# Fitting a nanobody to a methyltransferase-related protein

How does a binder grip a surface that mixes greasy side chains with small hydroxyls and exposed backbone? It must cover the former while replacing the hydrogen bonds that water offers the latter. That is the problem at this site on a methylated-DNA-protein-cysteine methyltransferase related protein from Gammaproteobacteria.

Target: MFTVIGAIPRGKVASYGQVARLAGFPNYARKVGQLLKHLPPESTLPWYRVVNSQRRISFASDSDKFQEQKQRLEAEGVTFSGTNLIAKQCFWE

Starting nanobody: QVQLVESGGGLVQAGGSLRLSCAASGFTVSDYAMAWYRQAPGKEREWVAAIIPSVGTAKYADSVKGRFTISRDNAKNTVYLQMNSLKPEDTAVYYCYVYLLDDYWGQGTQVTVSA

Structure prediction before any mutation:
């Protein structure tokens, strides 16, 4: 799973389900989320490039984690409609 | 120790073809997602293609779809980029990439496409 996340290009996002399918574990989208929640703080894995299948950041929009993820994605050129909807063209594939 | 060594770059006329190779050591290419990036002078490094190990899926940037093909030879521990119908805008240094707890890059191979 981590090798797939590490391969997501700058400026692109993938859903938890897409990561799981590409890694050969279809139906394990929840496991992807669990693994990302337990990343050590020194990790260089681009965890912020993983979003839900509704094209949204999964954190509550008033949380610090939401703001961090959104800021990192916007710095890479990812486009949001309104608060929390990512443009389809920003999806990897 | 992880090492990626690109080769196969050169000078080619527009419309021509080249095949790049990325020889890997320190890990097994069939276990990891591998990618090609390129960087033209004065531009940011851009993603070109990736090969995903578990399902053998290949992904391509829109600018190269239909012209470039990523593949691997597990026996040689090597990843390839077949580049057909080359254009002057494909001129760049091409880098092989893998994520193994950190980013690993090759030294790059120059591709120059003349009009």

All structures and binding outcomes here are predictions from a modelled interface, not measurements. Numbering is sequential along each chain, and residues are the nanobody's unless marked as the target's.

Initially, the binding loop CDR1 meets target Thr3, CDR2 covers target Leu22, and CDR3 reaches target Gly6 and Thr44. Framework Trp47 rests against target Pro9 and Trp92. Each step is compared with the parent sequence, the best design so far, and only improvements are carried forward.

## Step 1: p.Lys59Ser

Problem: Lys59 in CDR2 lies against target Leu22 and Trp92. What happens with serine?

Solution: Predicted binding is far weaker, with no reliable pose. Lysine's long hydrocarbon stem probably supplies packing that serine cannot match.

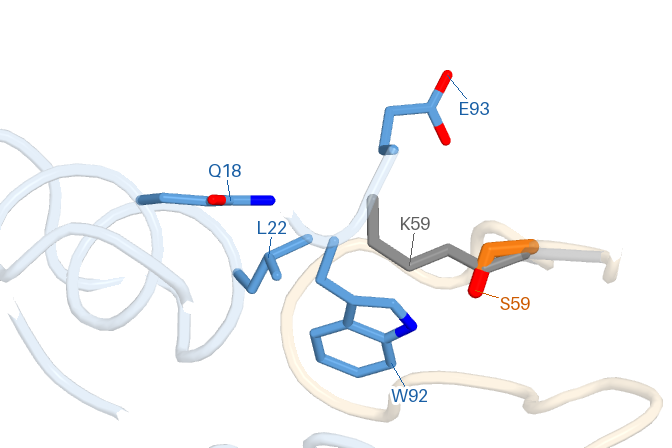
p.Lys59Ser laid onto the parent pose, with the old side chain gray, the new orange, and target Gln18, Leu22, Trp92 and Glu93 blue. Only one of the repeated predictions is pictured each time, with dashes for its possible hydrogen bonds; the text goes by what most predictions agree on, which may be fewer bonds.

## Step 2: p.Tyr32Gln

Problem: Tyr32 in CDR1 grazes target Thr3. How does a flexible amide compare?

Solution: The change is predicted to be tolerated, without gain. Gln32 hydrogen-bonds to target Thr3, perhaps merely replacing a bond to water.

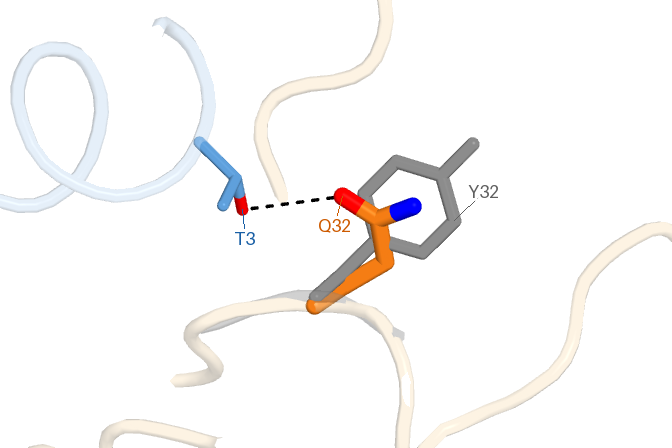
p.Tyr32Gln beside target Thr3.

## Step 3: p.Ser54Trp and p.Tyr97Ser

Problem: Ser54 in CDR2 hydrogen-bonds to the backbone of target Leu22, Ala23 and Gly24, and Tyr97 in CDR3 to that of target Gly6. What if one grows and the other shrinks?

Solution: The modelled interface deteriorates sharply, leaving the pose uncertain. Both changes may forfeit backbone bonds, but their effects are not separated here.

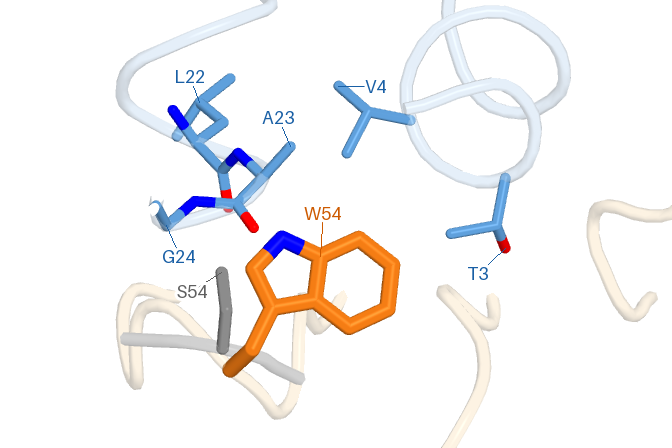
p.Ser54Trp laid onto the parent pose, with target Thr3, Val4, Leu22, Ala23 and Gly24.

## Step 4: p.Leu101Asn and p.Asp102Asn

Problem: In CDR3, the Leu101 backbone hydrogen-bonds to target Thr44, which Asp102 brushes. What do two asparagines do?

Solution: Predicted affinity is essentially unchanged. Both contacts persist, plausibly because a backbone bond asks little of its side chain.

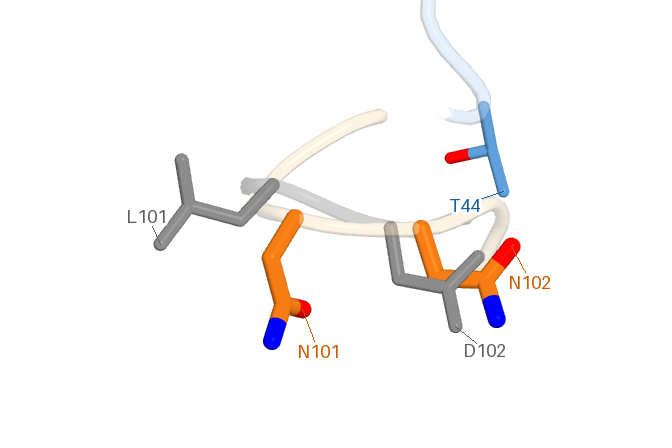
p.Leu101Asn and p.Asp102Asn near target Thr44.

## Step 5: p.Ser54Phe, p.Tyr99His and p.Asp102Glu

Problem: Ser54 bonds to target backbone, and Asp102 skims target Thr44. Tyr99 in CDR3 nestles against target Gly6, Thr44 and Leu45, hydrogen-bonding to the last two. How do these replacements fare?

Solution: Computed binding goes down steeply, and no dependable pose emerges. Phenylalanine lacks serine's hydroxyl and histidine lacks tyrosine's reach, so either could contribute.

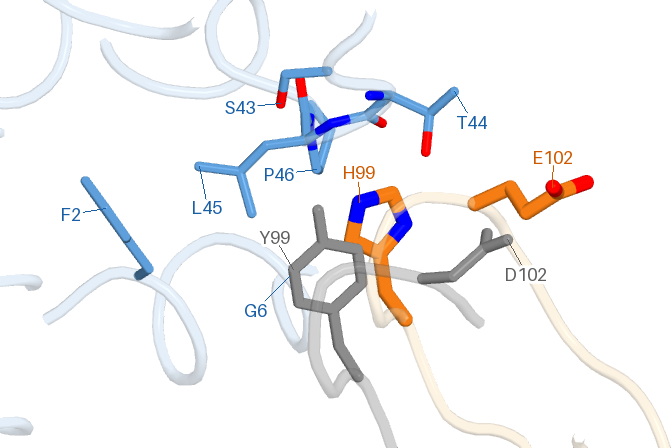
p.Tyr99His and p.Asp102Glu amid target residues including Gly6, Thr44 and Leu45.

## Step 6: p.Ser54Arg and p.Val55Gly

Problem: Beside the backbone-binding Ser54, Val55 lightly contacts target Arg21 and Leu22. What follows from arginine and glycine here?

Solution: The pair is predicted to be damaging. Arg54 only brushes target Ala23 and Gly24, Gly55 has no lasting contact, and Tyr99 loses its hydrogen bonds. Those lost bonds may outweigh new packing elsewhere.

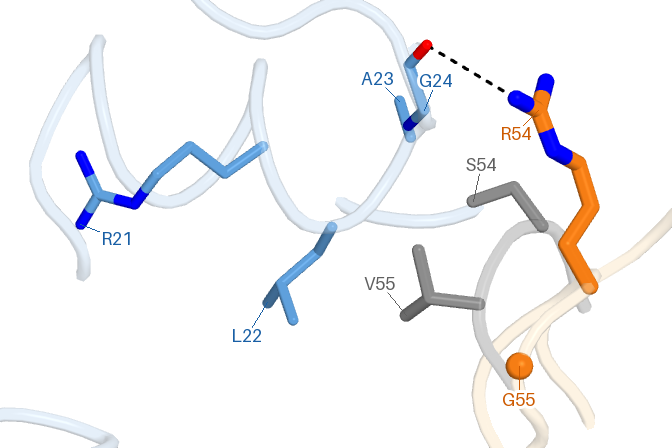
p.Ser54Arg and p.Val55Gly beside target Arg21 through Gly24.

## Step 7: p.Thr57Ile

Problem: Thr57 in CDR2 leans on target Leu22. What does a larger, nonpolar side chain bring?

Solution: Computed binding holds level. Ile57 only grazes that leucine, suggesting that greasiness does not ensure fit. Elsewhere, Ile52 meets target Trp92 and Asp102 hydrogen-bonds to target Thr44.

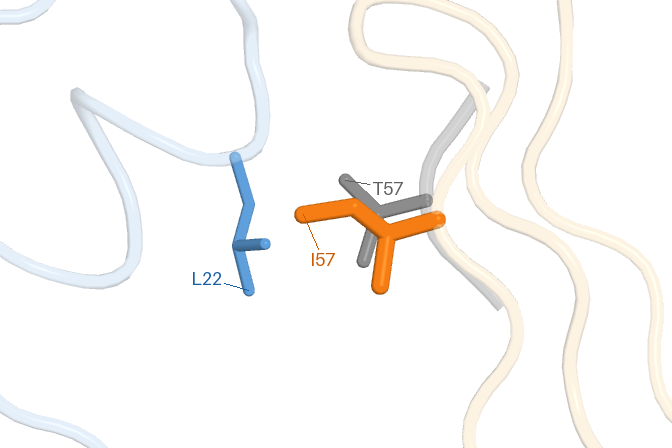
p.Thr57Ile next to target Leu22.

## Step 8: p.Ala50Met and p.Ile52Lys

Problem: In CDR2, Ala50 just reaches target Trp92, while Ile52 presses on target Leu22. How are added bulk and charge received?

Solution: Predicted affinity is much lower, and the placement is unreliable. Methionine may crowd the interface, or lysine may bury a charge against nonpolar surface.

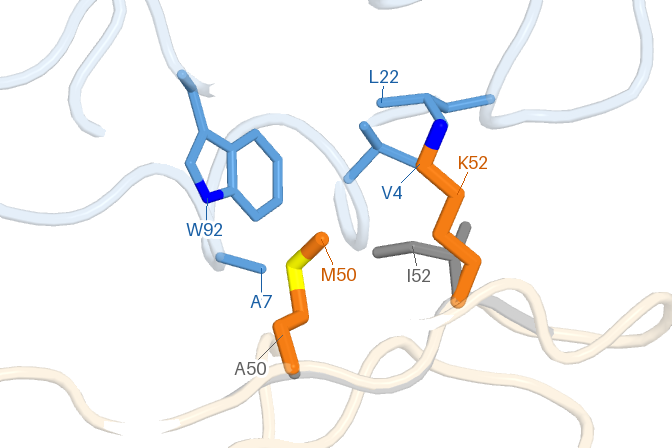
p.Ala50Met and p.Ile52Lys laid onto the parent pose, with target Val4, Ala7, Leu22 and Trp92.

## Step 9: p.Asp103Glu

Problem: Asp103 in CDR3 has no consistent target contact. What does one more methylene do?

Solution: The modelled interface improves, and Glu103 enters the parent sequence. It scarcely touches target Thr44, but Tyr97 now packs against target Gly6, and the Ile52 and Asp102 contacts of step 7 appear. The benefit may come indirectly, through loop positioning.

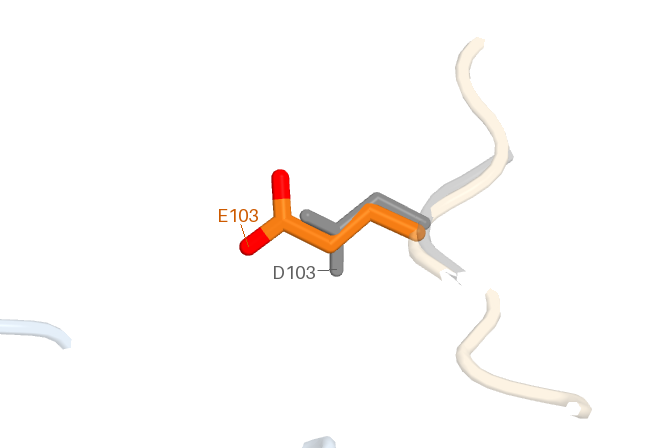
Close-up of p.Asp103Glu.

## Step 10: p.Lys59Leu, p.Tyr99Ile and p.Leu101Trp

Problem: Lys59 covers target Leu22 and Trp92, Tyr99 bonds to target Thr44 and Leu45, and Leu101 skims that threonine. What comes of three hydrophobic replacements?

Solution: Together they are predicted to be severely damaging, with no trustworthy pose. Losing the Tyr99 hydroxyl is one possible cause among several.

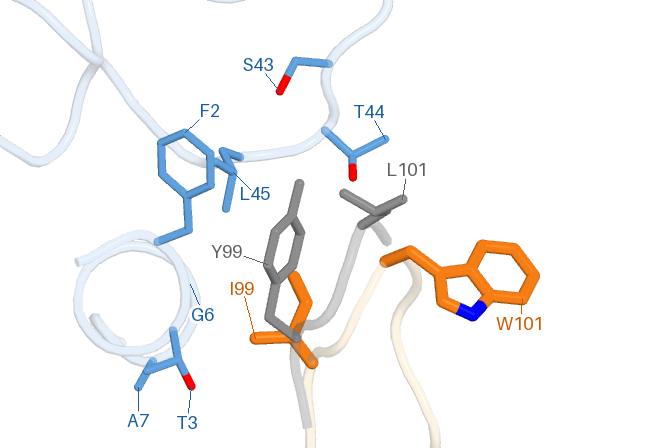
p.Tyr99Ile and p.Leu101Trp amid target residues including Thr3, Gly6, Thr44 and Leu45.

## Step 11: p.Tyr97Ser

Problem: Tyr97 lies over target Gly6 and bonds to its backbone. What does serine do on its own?

Solution: Predicted binding is weaker. Ser97 makes no sustained contact, presumably being too short to reach the backbone that glycine leaves exposed.

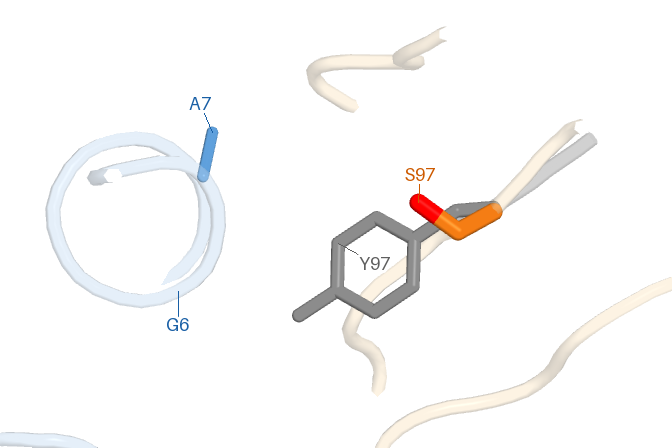
p.Tyr97Ser with target Gly6 and Ala7.

## Step 12: p.Tyr32Asn and p.Ala58Leu

Problem: Tyr32 brushes target Thr3, while Ala58 in CDR2 has no regular target partner. How do asparagine and leucine compare?

Solution: Computed binding goes up, and both changes join the parent sequence. Neither residue gains a contact, although Thr57 settles back against target Leu22. The contacts do not reveal which change helps.

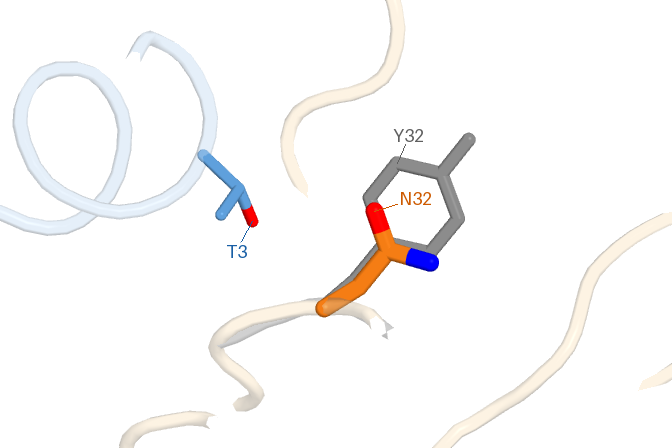
p.Tyr32Asn beside target Thr3.

## Step 13: p.Leu101Asp

Problem: Leu101 makes glancing contact with target Thr44. What if it becomes acidic?

Solution: Predicted affinity stays about the same. Asp101 touches just as lightly, consistent with an exposed position, and a new bond from the Tyr99 backbone to target Thr3 brings no evident gain.

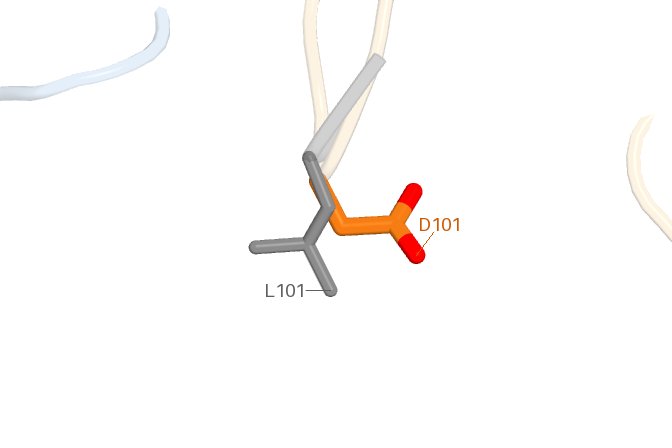
Close-up of p.Leu101Asp.

## Step 14: p.Lys59Ser

Problem: Lys59 now lies along target Leu22, Trp92 and Glu93, bonding to the last one's backbone. How does serine fare in this parent sequence?

Solution: The modelled interface deteriorates. Ser59 touches and hydrogen-bonds to target Trp92, but Trp47 loses its packing there. As in step 1, lysine's length seems to matter.

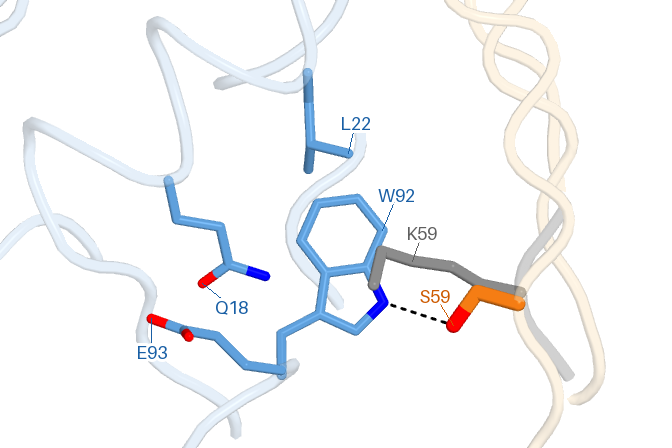
p.Lys59Ser with target Gln18, Leu22, Trp92 and Glu93.

## Step 15: p.Ala50Gln

Problem: Ala50 hardly reaches target Trp92. What does a longer, polar side chain do?

Solution: Predicted binding is far weaker. Gln50 does rest against that tryptophan, but Tyr97 loses its packing on target Gly6. Added bulk may wedge the surfaces apart, which would also fit step 8.

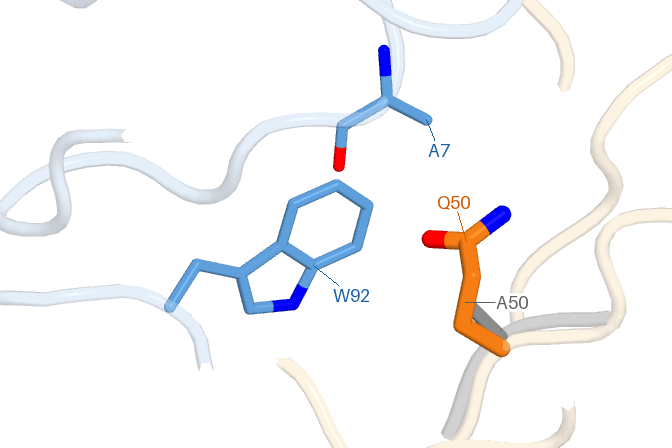
p.Ala50Gln with target Ala7 and Trp92.

## Step 16: p.Asp31Glu

Problem: Asp31 in CDR1 grazes target Thr3. What follows from lengthening this acid?

Solution: The change is predicted to be tolerated, with no advantage. Glu31 keeps the same charge and faint contact, so the target probably sees little difference.

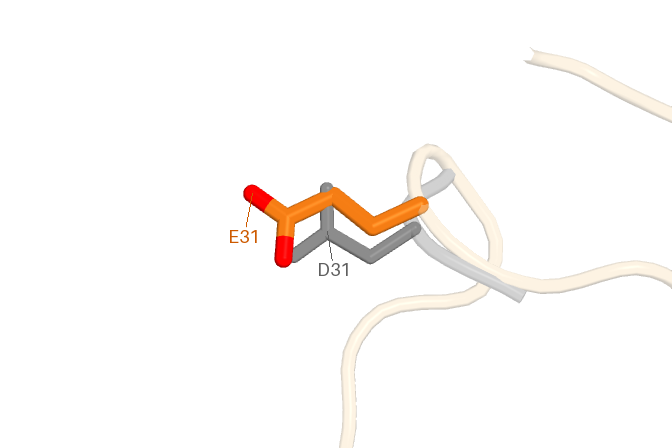
Close-up of p.Asp31Glu.

## Step 17: p.Pro53Gly, p.Val55Lys and p.Thr57Val

Problem: In CDR2, Pro53 and Val55 lack stable target contacts, while Thr57 rests on target Leu22. How does this combination fare?

Solution: Predicted affinity is higher, and all three changes are kept. Gly53 and Lys55 remain unengaged, Val57 stays against target Leu22, and target Thr3 gains packing from Asn32 and a bond from the Tyr99 backbone. Valine offers threonine's shape without its polarity, and glycine may relax the loop, but no single change can be credited.

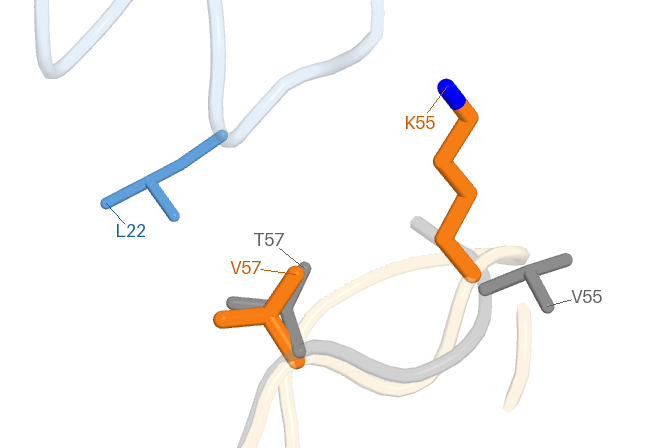
p.Thr57Val and p.Val55Lys with target Leu22.

## What this target wants

The best design combines p.Tyr32Asn, p.Pro53Gly, p.Val55Lys, p.Thr57Val, p.Ala58Leu and p.Asp103Glu. Its predicted binding is far stronger than the starting nanobody's, and its interface is modelled with confidence.

Final sequence: QVQLVESGGGLVQAGGSLRLSCAASGFTVSDNAMAWYRQAPGKEREWVAAIIGSKGVLKYADSVKGRFTISRDNAKNTVYLQMNSLKPEDTAVYYCYVYLLDEYWGQGTQVTVSA

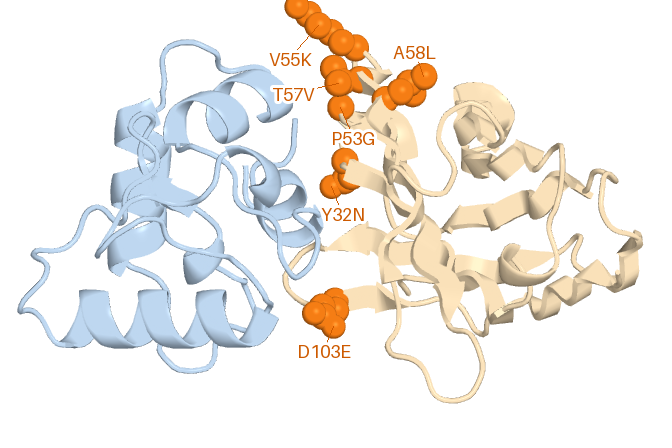
The final complex, with the target pale blue, the nanobody pale orange and changed side chains as orange spheres.

The predictions favor nonpolar cover for target Pro9, Leu22 and Trp92, supplied by Trp47, Ile52, Val57 and the long stem of Lys59. They also favor tyrosines at 97 and 99, which combine packing with hydrogen bonds around target Gly6, Thr44 and Leu45, though Tyr99 is never changed alone. Around this core, Asn32 and the Ala33 backbone meet target Thr3, Asp102 bonds to target Thr44, and framework Glu44 forms a salt bridge with target Arg10.

The predictions disfavor enlarging Ala50 or shortening Lys59 or Tyr97 to serine. Bulk at 54 and charge at 52 also look unfavorable, although both are tested only in combinations. Positions 31, 101 and 102 accept some polar substitutions, and the predicted gains come from changes mostly at the rim that leave the core side chains intact.